The target is a PIN domain-containing protein from the Parcubacteria group.

Target sequence: MRALVDADFLVALAKEDDSNHQKALVKVAELKDATIFITPFTVSEAVTVLSYKVSQNAARALLTSLRQKNFIELPMDKATIEQADKIFLTRKERGVSWIDRFNAALVKSYRLDCILSFDKFYKKVGIPDLF

Starting nanobody, numbered sequentially along the chain rather than by an antibody scheme: QVQLQESGGGLVQAGGSLRLSCAASGSNGKILQTDWDRQAPGKQRELVATITINGYTNYADSVKGRFTISRDNAKNTVYLQMNSLKPEDTAVYYCNALAHLRDGRLKRYWGQGTQVTVSS

Here is the predicted structure of the unmutated complex.
Amino acid sequence: MRALVDADFLVALAKEDDSNHQKALVKVAELKDATIFITPFTVSEAVTVLSYKVSQNAARALLTSLRQKNFIELPMDKATIEQADKIFLTRKERGVSWIDRFNAALVKSYRLDCILSFDKFYKKVGIPDLF
Amino acid sequence: QVQLQESGGGLVQAGGSLRLSCAASGSNGKILQTDWDRQAPGKQRELVATITINGYTNYADSVKGRFTISRDNAKNTVYLQMNSLKPEDTAVYYCNALAHLRDGRLKRYWGQGTQVTVSS
């Protein structure tokens, strides 16, 4: 199984009082044989959120952990960014971020199986979130 | 338009090795990812190996440690080195590439396939 991880999943893992913390812990245990993909955007978003919501020390610990894990980092290529821009500019739905559209484009283009995210958007566009 | 030509398939005994080649030609896009898929008779096509433009690789569990994907940028060619071959590796192997076209679209191109047969 090849899964893309989203920032909200990483925050849920790292923040003990997150409403999804226990769900995230269970999912990590279930997926220990899976290949996990990450983007630099996701790393940046997760550590920024944790710094704001918890502490700078928690954000530092998350960054260090992410750099030590055997994640496969997808390239920040111009073509995938341009594809996400095009989707964003042509869609009228409120409340779907550019990052959500970027992640969806990556899952489809790189033929990943699912996304680790709690955002309901992904199911709506046919991307399994395994929850 | 991107065109892909596979070569290097054939008949080999179990425990043997083959190297598949996927030569890319054409000028309409930049290749972001090249995959090897395989399809055995009566089975669905499966992803075997991936290499991205910046060199990240990934493998199906069934081939990890035996198969290696690599790229020679000077020759516009991607290779699949297949070692310790087993009869269950018998399939048609397809090279395929995800390309960013000049008009901004992402499109996946497929080769015609090369047969690999592993005898016991």

Every structure here is predicted, and every verdict on binding is computed from those structures rather than measured.

Q: Can you tell me whether Thr52Ser improves this binder's predicted affinity for the target?

A: No, predicted affinity drops. The mutation removes a methyl group in CDR2, the second of the binder's three recognition loops. Neither the starting design nor the variant docks convincingly, so no contact explains the drop.

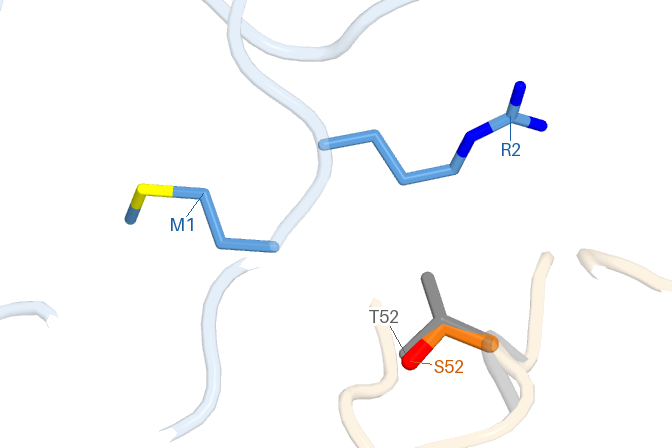
Thr52Ser near target Met1 and Arg2, with the old binder overlaid on the new pose; in close-ups the old side chain is gray, the new one orange and target residues blue. The close-ups each come from a single predicted structure, whose polar contacts are dashed; the discussion ignores those that don't recur across predictions.

Q: Does Tyr56Phe + His100Leu strengthen the binder's modelled hold on the target?

A: No, modelled binding gets weaker. CDR2 loses a hydroxyl and CDR3 trades a polar ring for a hydrocarbon side chain. Placement remains uncertain, and the two effects cannot be separated.

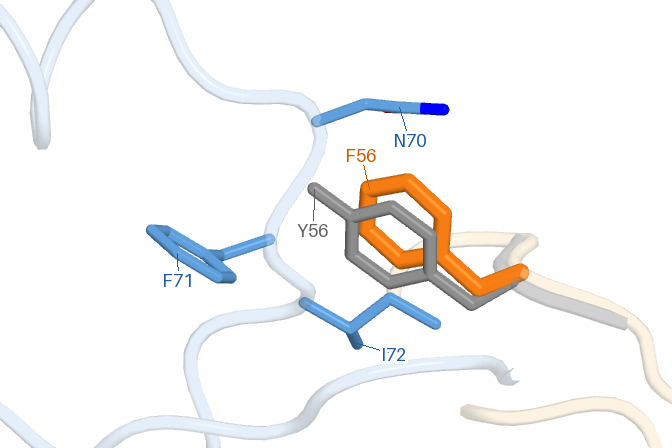
Tyr56Phe near target Asn70, Phe71 and Ile72, with the old binder overlaid.

Q: Compare Arg108Tyr with the starting design: which is predicted to bind more tightly?

A: The starting design. An aromatic ring replaces a positive charge in CDR3, but without a dependable pose we cannot say what either side chain touches.

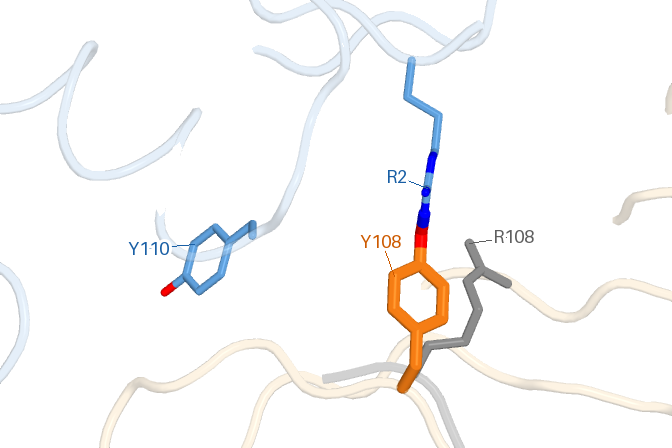
Arg108Tyr near target Arg2 and Tyr110, with the old binder overlaid.

Q: Would Leu106Pro be expected to make binding worse or better?

A: Worse. Proline restricts the backbone and could reshape CDR3, though that is conjecture while the complex remains so uncertain.

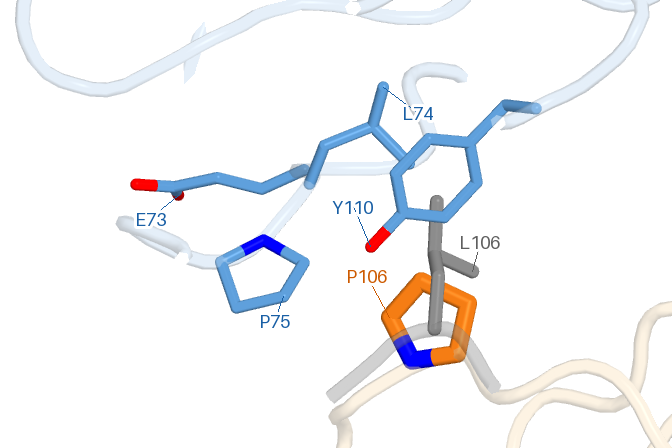
Leu106Pro near target Glu73, Leu74, Pro75 and Tyr110, with the old binder overlaid.

Q: Could you say whether Thr50Trp improves the computed affinity?

A: No, computed affinity falls. Tryptophan adds a large ring system to CDR2, yet the binder still finds no well-defined place on the target.

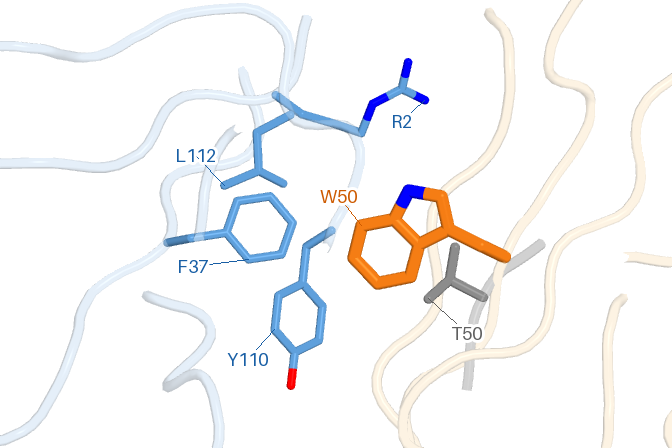
Thr50Trp with target Arg2, Phe37, Tyr110 and Leu112.

Q: Does Asn96His strengthen the predicted grip?

A: No, the predicted grip weakens. A bulkier ring replaces an amide at the base of CDR3, and there are no trustworthy contacts to tell us why that hurts.

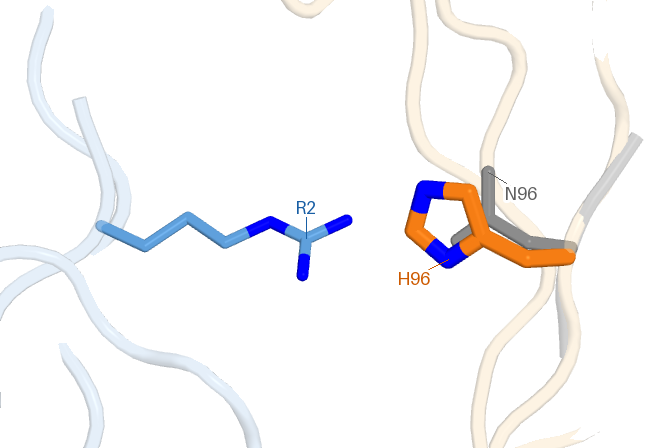
Asn96His near target Arg2, with the old binder overlaid.

Q: Which is modelled to bind more tightly, Arg105Asp + Arg108Gln or the starting design?

A: The starting design. The pair reverses one positive charge in CDR3 and removes another. Docking stays unresolved, so we cannot tie the loss to any charge on the target.

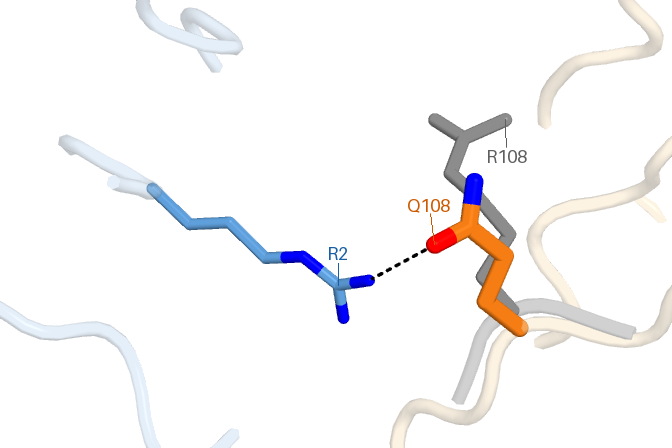
Arg108Gln near target Arg2, with the old binder overlaid.

Q: Suppose we make Asn58Lys: is predicted binding worse or better?

A: Worse. CDR2 gains a long, positive side chain, but again no reliable interface is available to interpret. We keep the starting design.

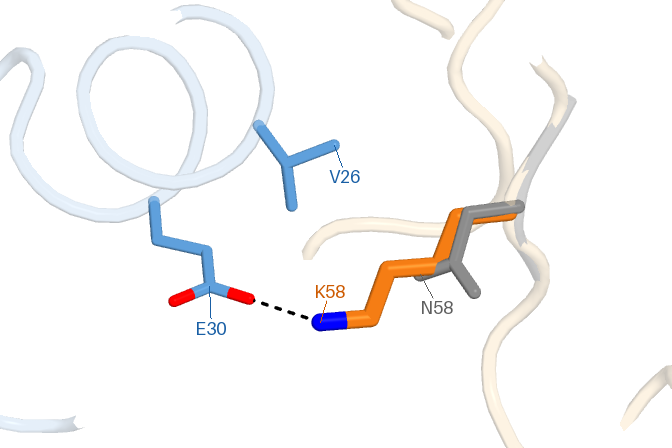
Asn58Lys near target Val26 and Glu30, with the old binder overlaid.

Q: Can you tell me whether Thr52Leu improves predicted affinity?

A: Yes, predicted affinity improves greatly. The binder now adopts a credible pose, with its Leu52 against Tyr110 on a target helix. Leucine is longer and more hydrophobic than threonine or serine, so it plausibly reaches and covers an aromatic surface that those small polar residues cannot. The mutation is carried forward, and this variant becomes the best design so far.

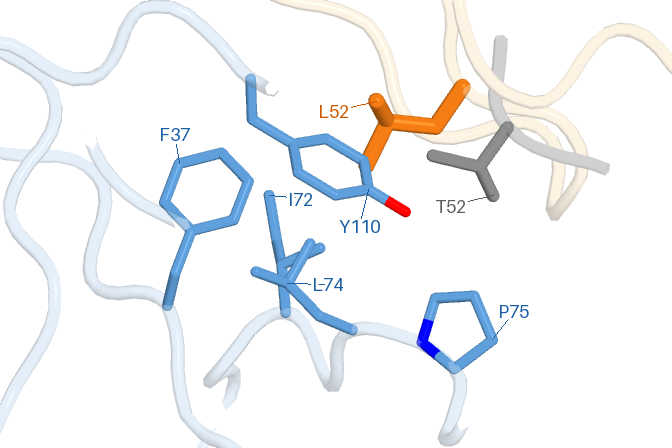
Thr52Leu with target Phe37, Ile72, Leu74, Pro75 and Tyr110.

Q: Does Asn54Tyr + Arg108Gln strengthen the modelled hold?

A: No, modelled binding gets far weaker, and the pose becomes unreliable. Before the change, the binder's Asn54 in CDR2 only grazes target Ile72 and Glu73. Its Arg108 hydrogen-bonds to the backbone of target Ser109 and lies against target Arg111, despite their shared positive charge. Glutamine may be too short to keep those contacts, or tyrosine too bulky for its site; this pair cannot tell us which.

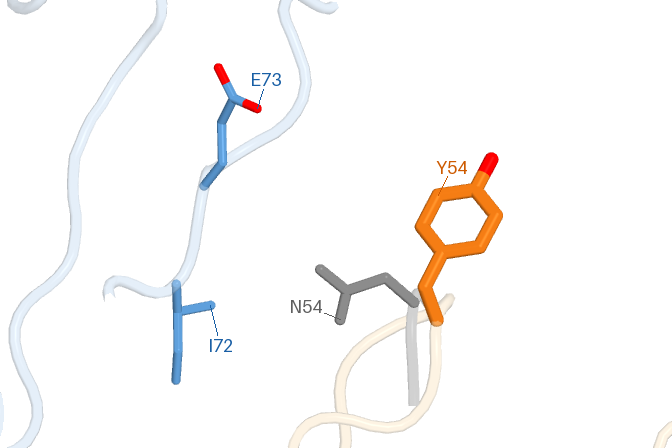
Asn54Tyr near target Ile72 and Glu73, with the variant overlaid on the earlier design's pose.

Q: Compare Tyr56Phe + His100Tyr with the best design so far: which is predicted to bind more tightly?

A: Neither; they look about equivalent. Binder Tyr56 rests on target Ile72, and phenylalanine keeps that contact while adding Thr35 and Phe37 in the target's strands. Binder Tyr100 stays against target Ala79 but lacks the hydrogen bond histidine makes to that residue's backbone. Elsewhere, binder Leu47 and Ile53 gain packing while Asp35 loses some. Gains and losses may simply cancel, and neither mutation is kept.

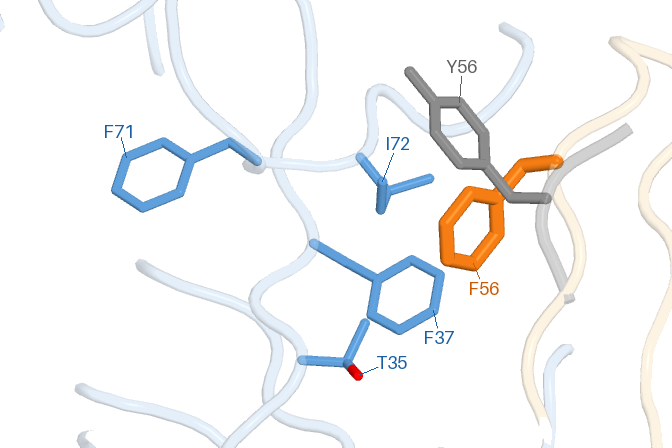
Tyr56Phe with target Thr35, Phe37, Phe71 and Ile72.

Q: Would Gln33Ser be expected to make the binder worse or better?

A: Better. In CDR1, Gln33 both touches target Tyr110 and hydrogen-bonds to its backbone; serine keeps only the packing. Meanwhile, binder Leu47 meets target Arg2, binder Ile53 meets Pro75, and binder Tyr56 reaches Glu73, although binder Asp35 stops packing against Arg111.

A smaller side chain may let the surfaces settle together, repaying the lost hydrogen bond. But the Leu47 and Ile53 contacts also appear in the previous variant without a benefit, so that explanation is incomplete. Ser33 joins Leu52 in the best design so far.

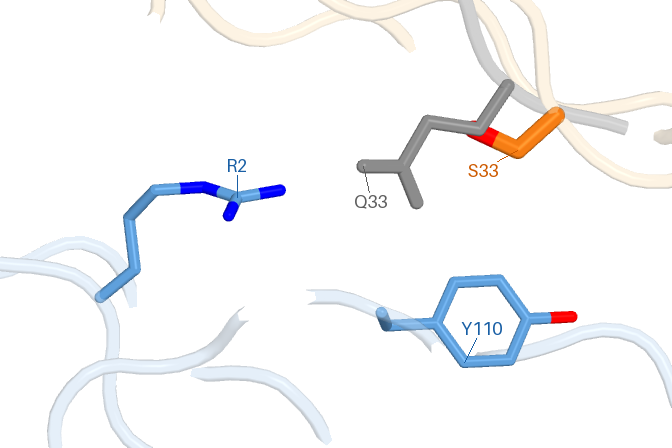
Gln33Ser with target Arg2 and Tyr110.

Q: Could you say whether Asn54Asp improves the computed affinity?

A: No, computed affinity drops sharply. In the best design so far, binder Asn54 hydrogen-bonds to the backbone of Glu73 and lies against Pro75, both in a target loop. Aspartate loses both interactions and merely brushes Glu73. It has nearly the same shape, but its charged side chain cannot donate a hydrogen bond and is probably repelled by the glutamate.

Binder Tyr56 also leaves Glu73, and binder His100 loses its contacts with target Thr80. A new salt bridge from binder Lys30 to target Asp77 and a hydrogen bond from binder Asn58 to target Thr35 do not compensate.

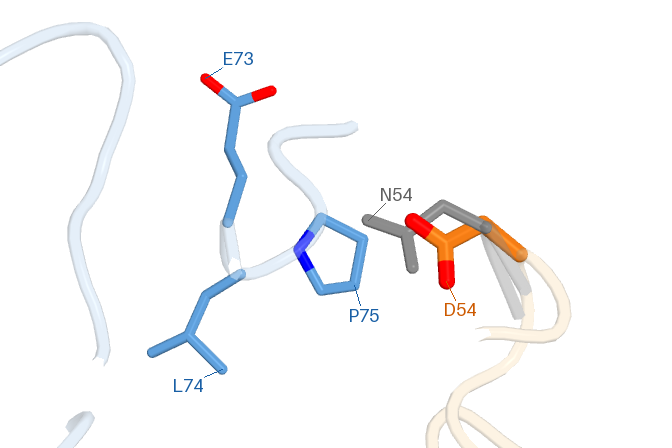
Asn54Asp with target Glu73, Leu74 and Pro75.

Q: Does Asn96His + Asp103Leu strengthen the predicted hold on the target?

A: No, predicted binding gets much weaker, and the binder's placement turns uncertain. Beforehand, its Asn96 hydrogen-bonds to target Arg111, and the backbone of its Asp103 hydrogen-bonds to target Lys86. Histidine may fit poorly beside the arginine, while leucine could alter the shape of CDR3. Asn96His also fares worse on its own earlier, but that poorly docked complex cannot settle the blame here.

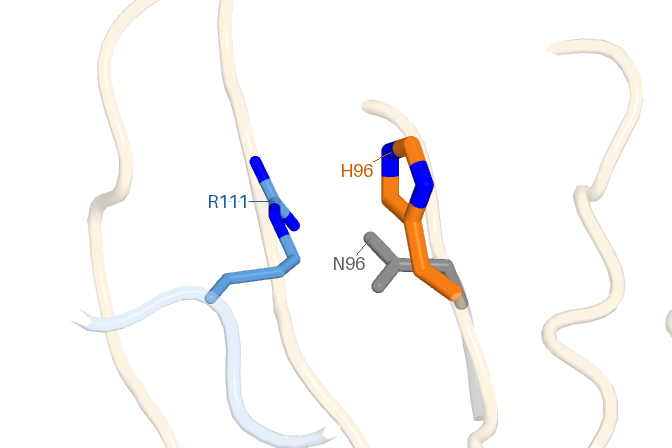
Asn96His with target Arg111.

Q: Which is modelled to bind more tightly, Lys30Arg + Asn58Pro or the best design so far?

A: The Lys30Arg + Asn58Pro variant. Binder position 30, in CDR1, makes no consistent target contact with either side chain. Binder Asn58 hydrogen-bonds to target Arg2 and touches Thr35 and Ile72. Proline bonds to Arg2 through its backbone, and its ring nestles against Arg2, Phe37 and Ile72.

Binder Thr50 gains a hydrogen bond to Arg2 as well, and binder Leu32 reaches target Asp77. In exchange, binder His100 leaves target Thr80 and binder Leu106 leaves target Ser109. A compact, nonpolar ring plausibly suits this patch better than asparagine or the lysine tried earlier, but no variant isolates proline's contribution. Both mutations are carried forward.

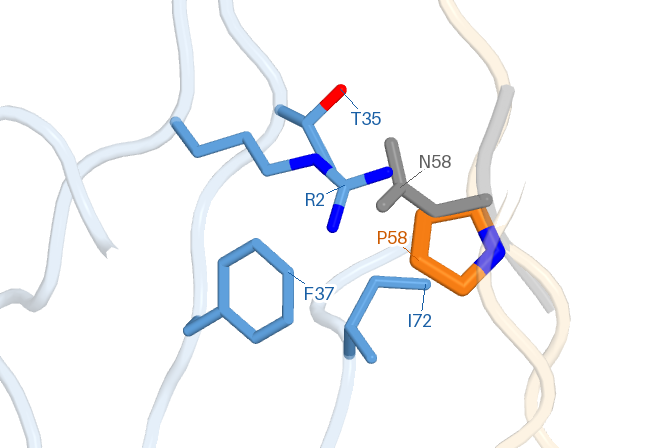
Asn58Pro with target Arg2, Thr35, Phe37 and Ile72.

Q: Suppose we make Tyr56Met + Asp103Ser: is predicted binding worse or better?

A: Neither, to any clear degree. Methionine at binder position 56 covers target Ile72 and Glu73 just as tyrosine does, suggesting that nonpolar bulk matters more here than an aromatic ring. Binder position 103 now has no lasting contact as either aspartate or serine. The best design so far stays unchanged.

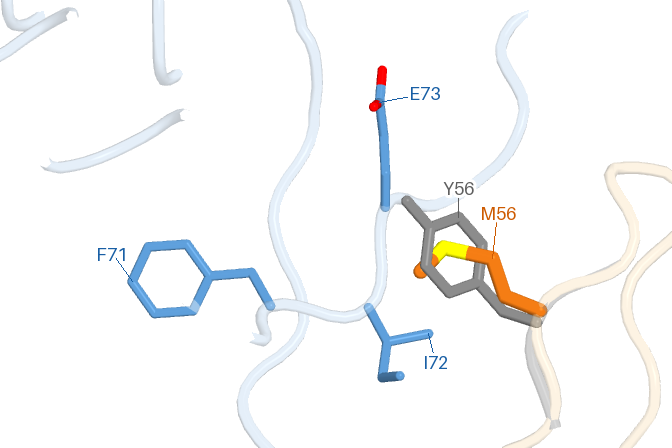
Tyr56Met with target Phe71, Ile72 and Glu73.

Q: Can you tell me whether Ile53Ser + His100Gln improves predicted affinity?

A: No, predicted affinity is about steady. Binder Ile53 in CDR2 sits against target Pro75, whereas serine only skims Pro75 and Asp77. Binder His100 touches Lys78 and Ala79 on a target helix; glutamine keeps Ala79 and adds a hydrogen bond to Glu82. Binder Leu52 gains contact with target Leu74 and Pro75, perhaps making up for the smaller neighbour, and binder Leu32 shifts from target Asp77 to Ala79. Neither mutation is kept.

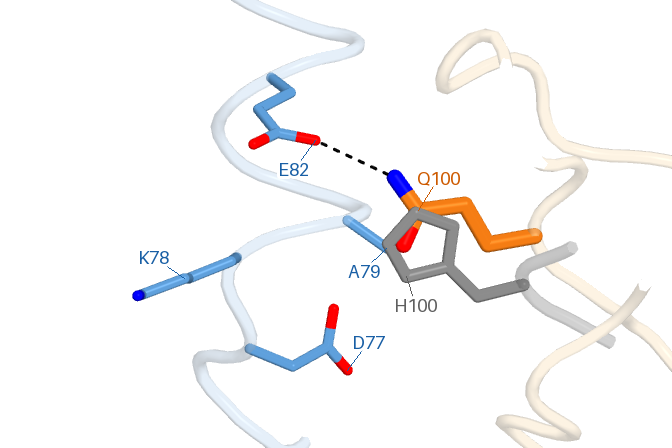
His100Gln with target Asp77, Lys78, Ala79 and Glu82.

The best design overall carries Lys30Arg + Gln33Ser + Thr52Leu + Asn58Pro. It has a confidently modelled interface and is predicted to bind far better than the starting design.

Final sequence: QVQLQESGGGLVQAGGSLRLSCAASGSNGRILSTDWDRQAPGKQRELVATILINGYTPYADSVKGRFTISRDNAKNTVYLQMNSLKPEDTAVYYCNALAHLRDGRLKRYWGQGTQVTVSS

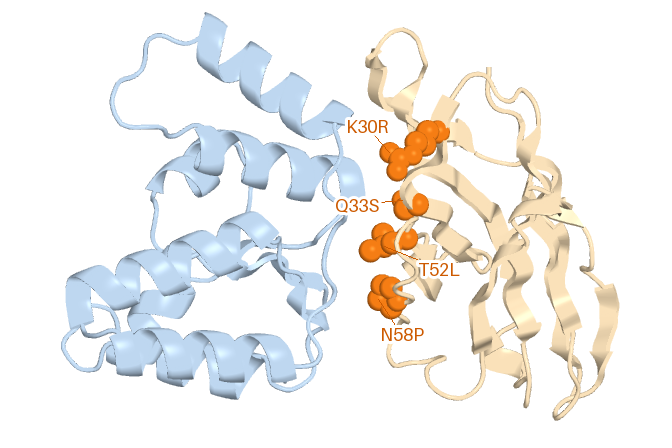
The whole final complex, with the target pale blue, the binder pale orange and the side chains that differ from the start as orange spheres.

So what does this target want from a binder? The predictions most clearly favor hydrophobic cover for target Tyr110, supplied by binder Leu52, with a small Ser33 and Leu98 alongside. Along the target loop from Ile72 to Pro75, they favor a neutral hydrogen-bonding residue, binder Asn54, and nonpolar bulk at binder position 56. Around target Arg2 and Phe37, the favored design offers the ring of Pro58 and a hydrogen bond from Thr50.

Target Arg111 is met by salt bridges from binder Asp35 and Asp37, a hydrogen bond from Asn96, and packing from Leu47, Arg108 and Trp110, though most of those positions are never varied. Binder positions 53, 56 and 100 appear more tolerant, on the evidence of paired mutations.

The predictions argue against small polar residues at binder position 52 and a negative charge at 54. More tentatively, they disfavor tyrosine at 54, histidine at 96 and replacing Arg108, since those changes are seen only in pairs or in uncertain complexes.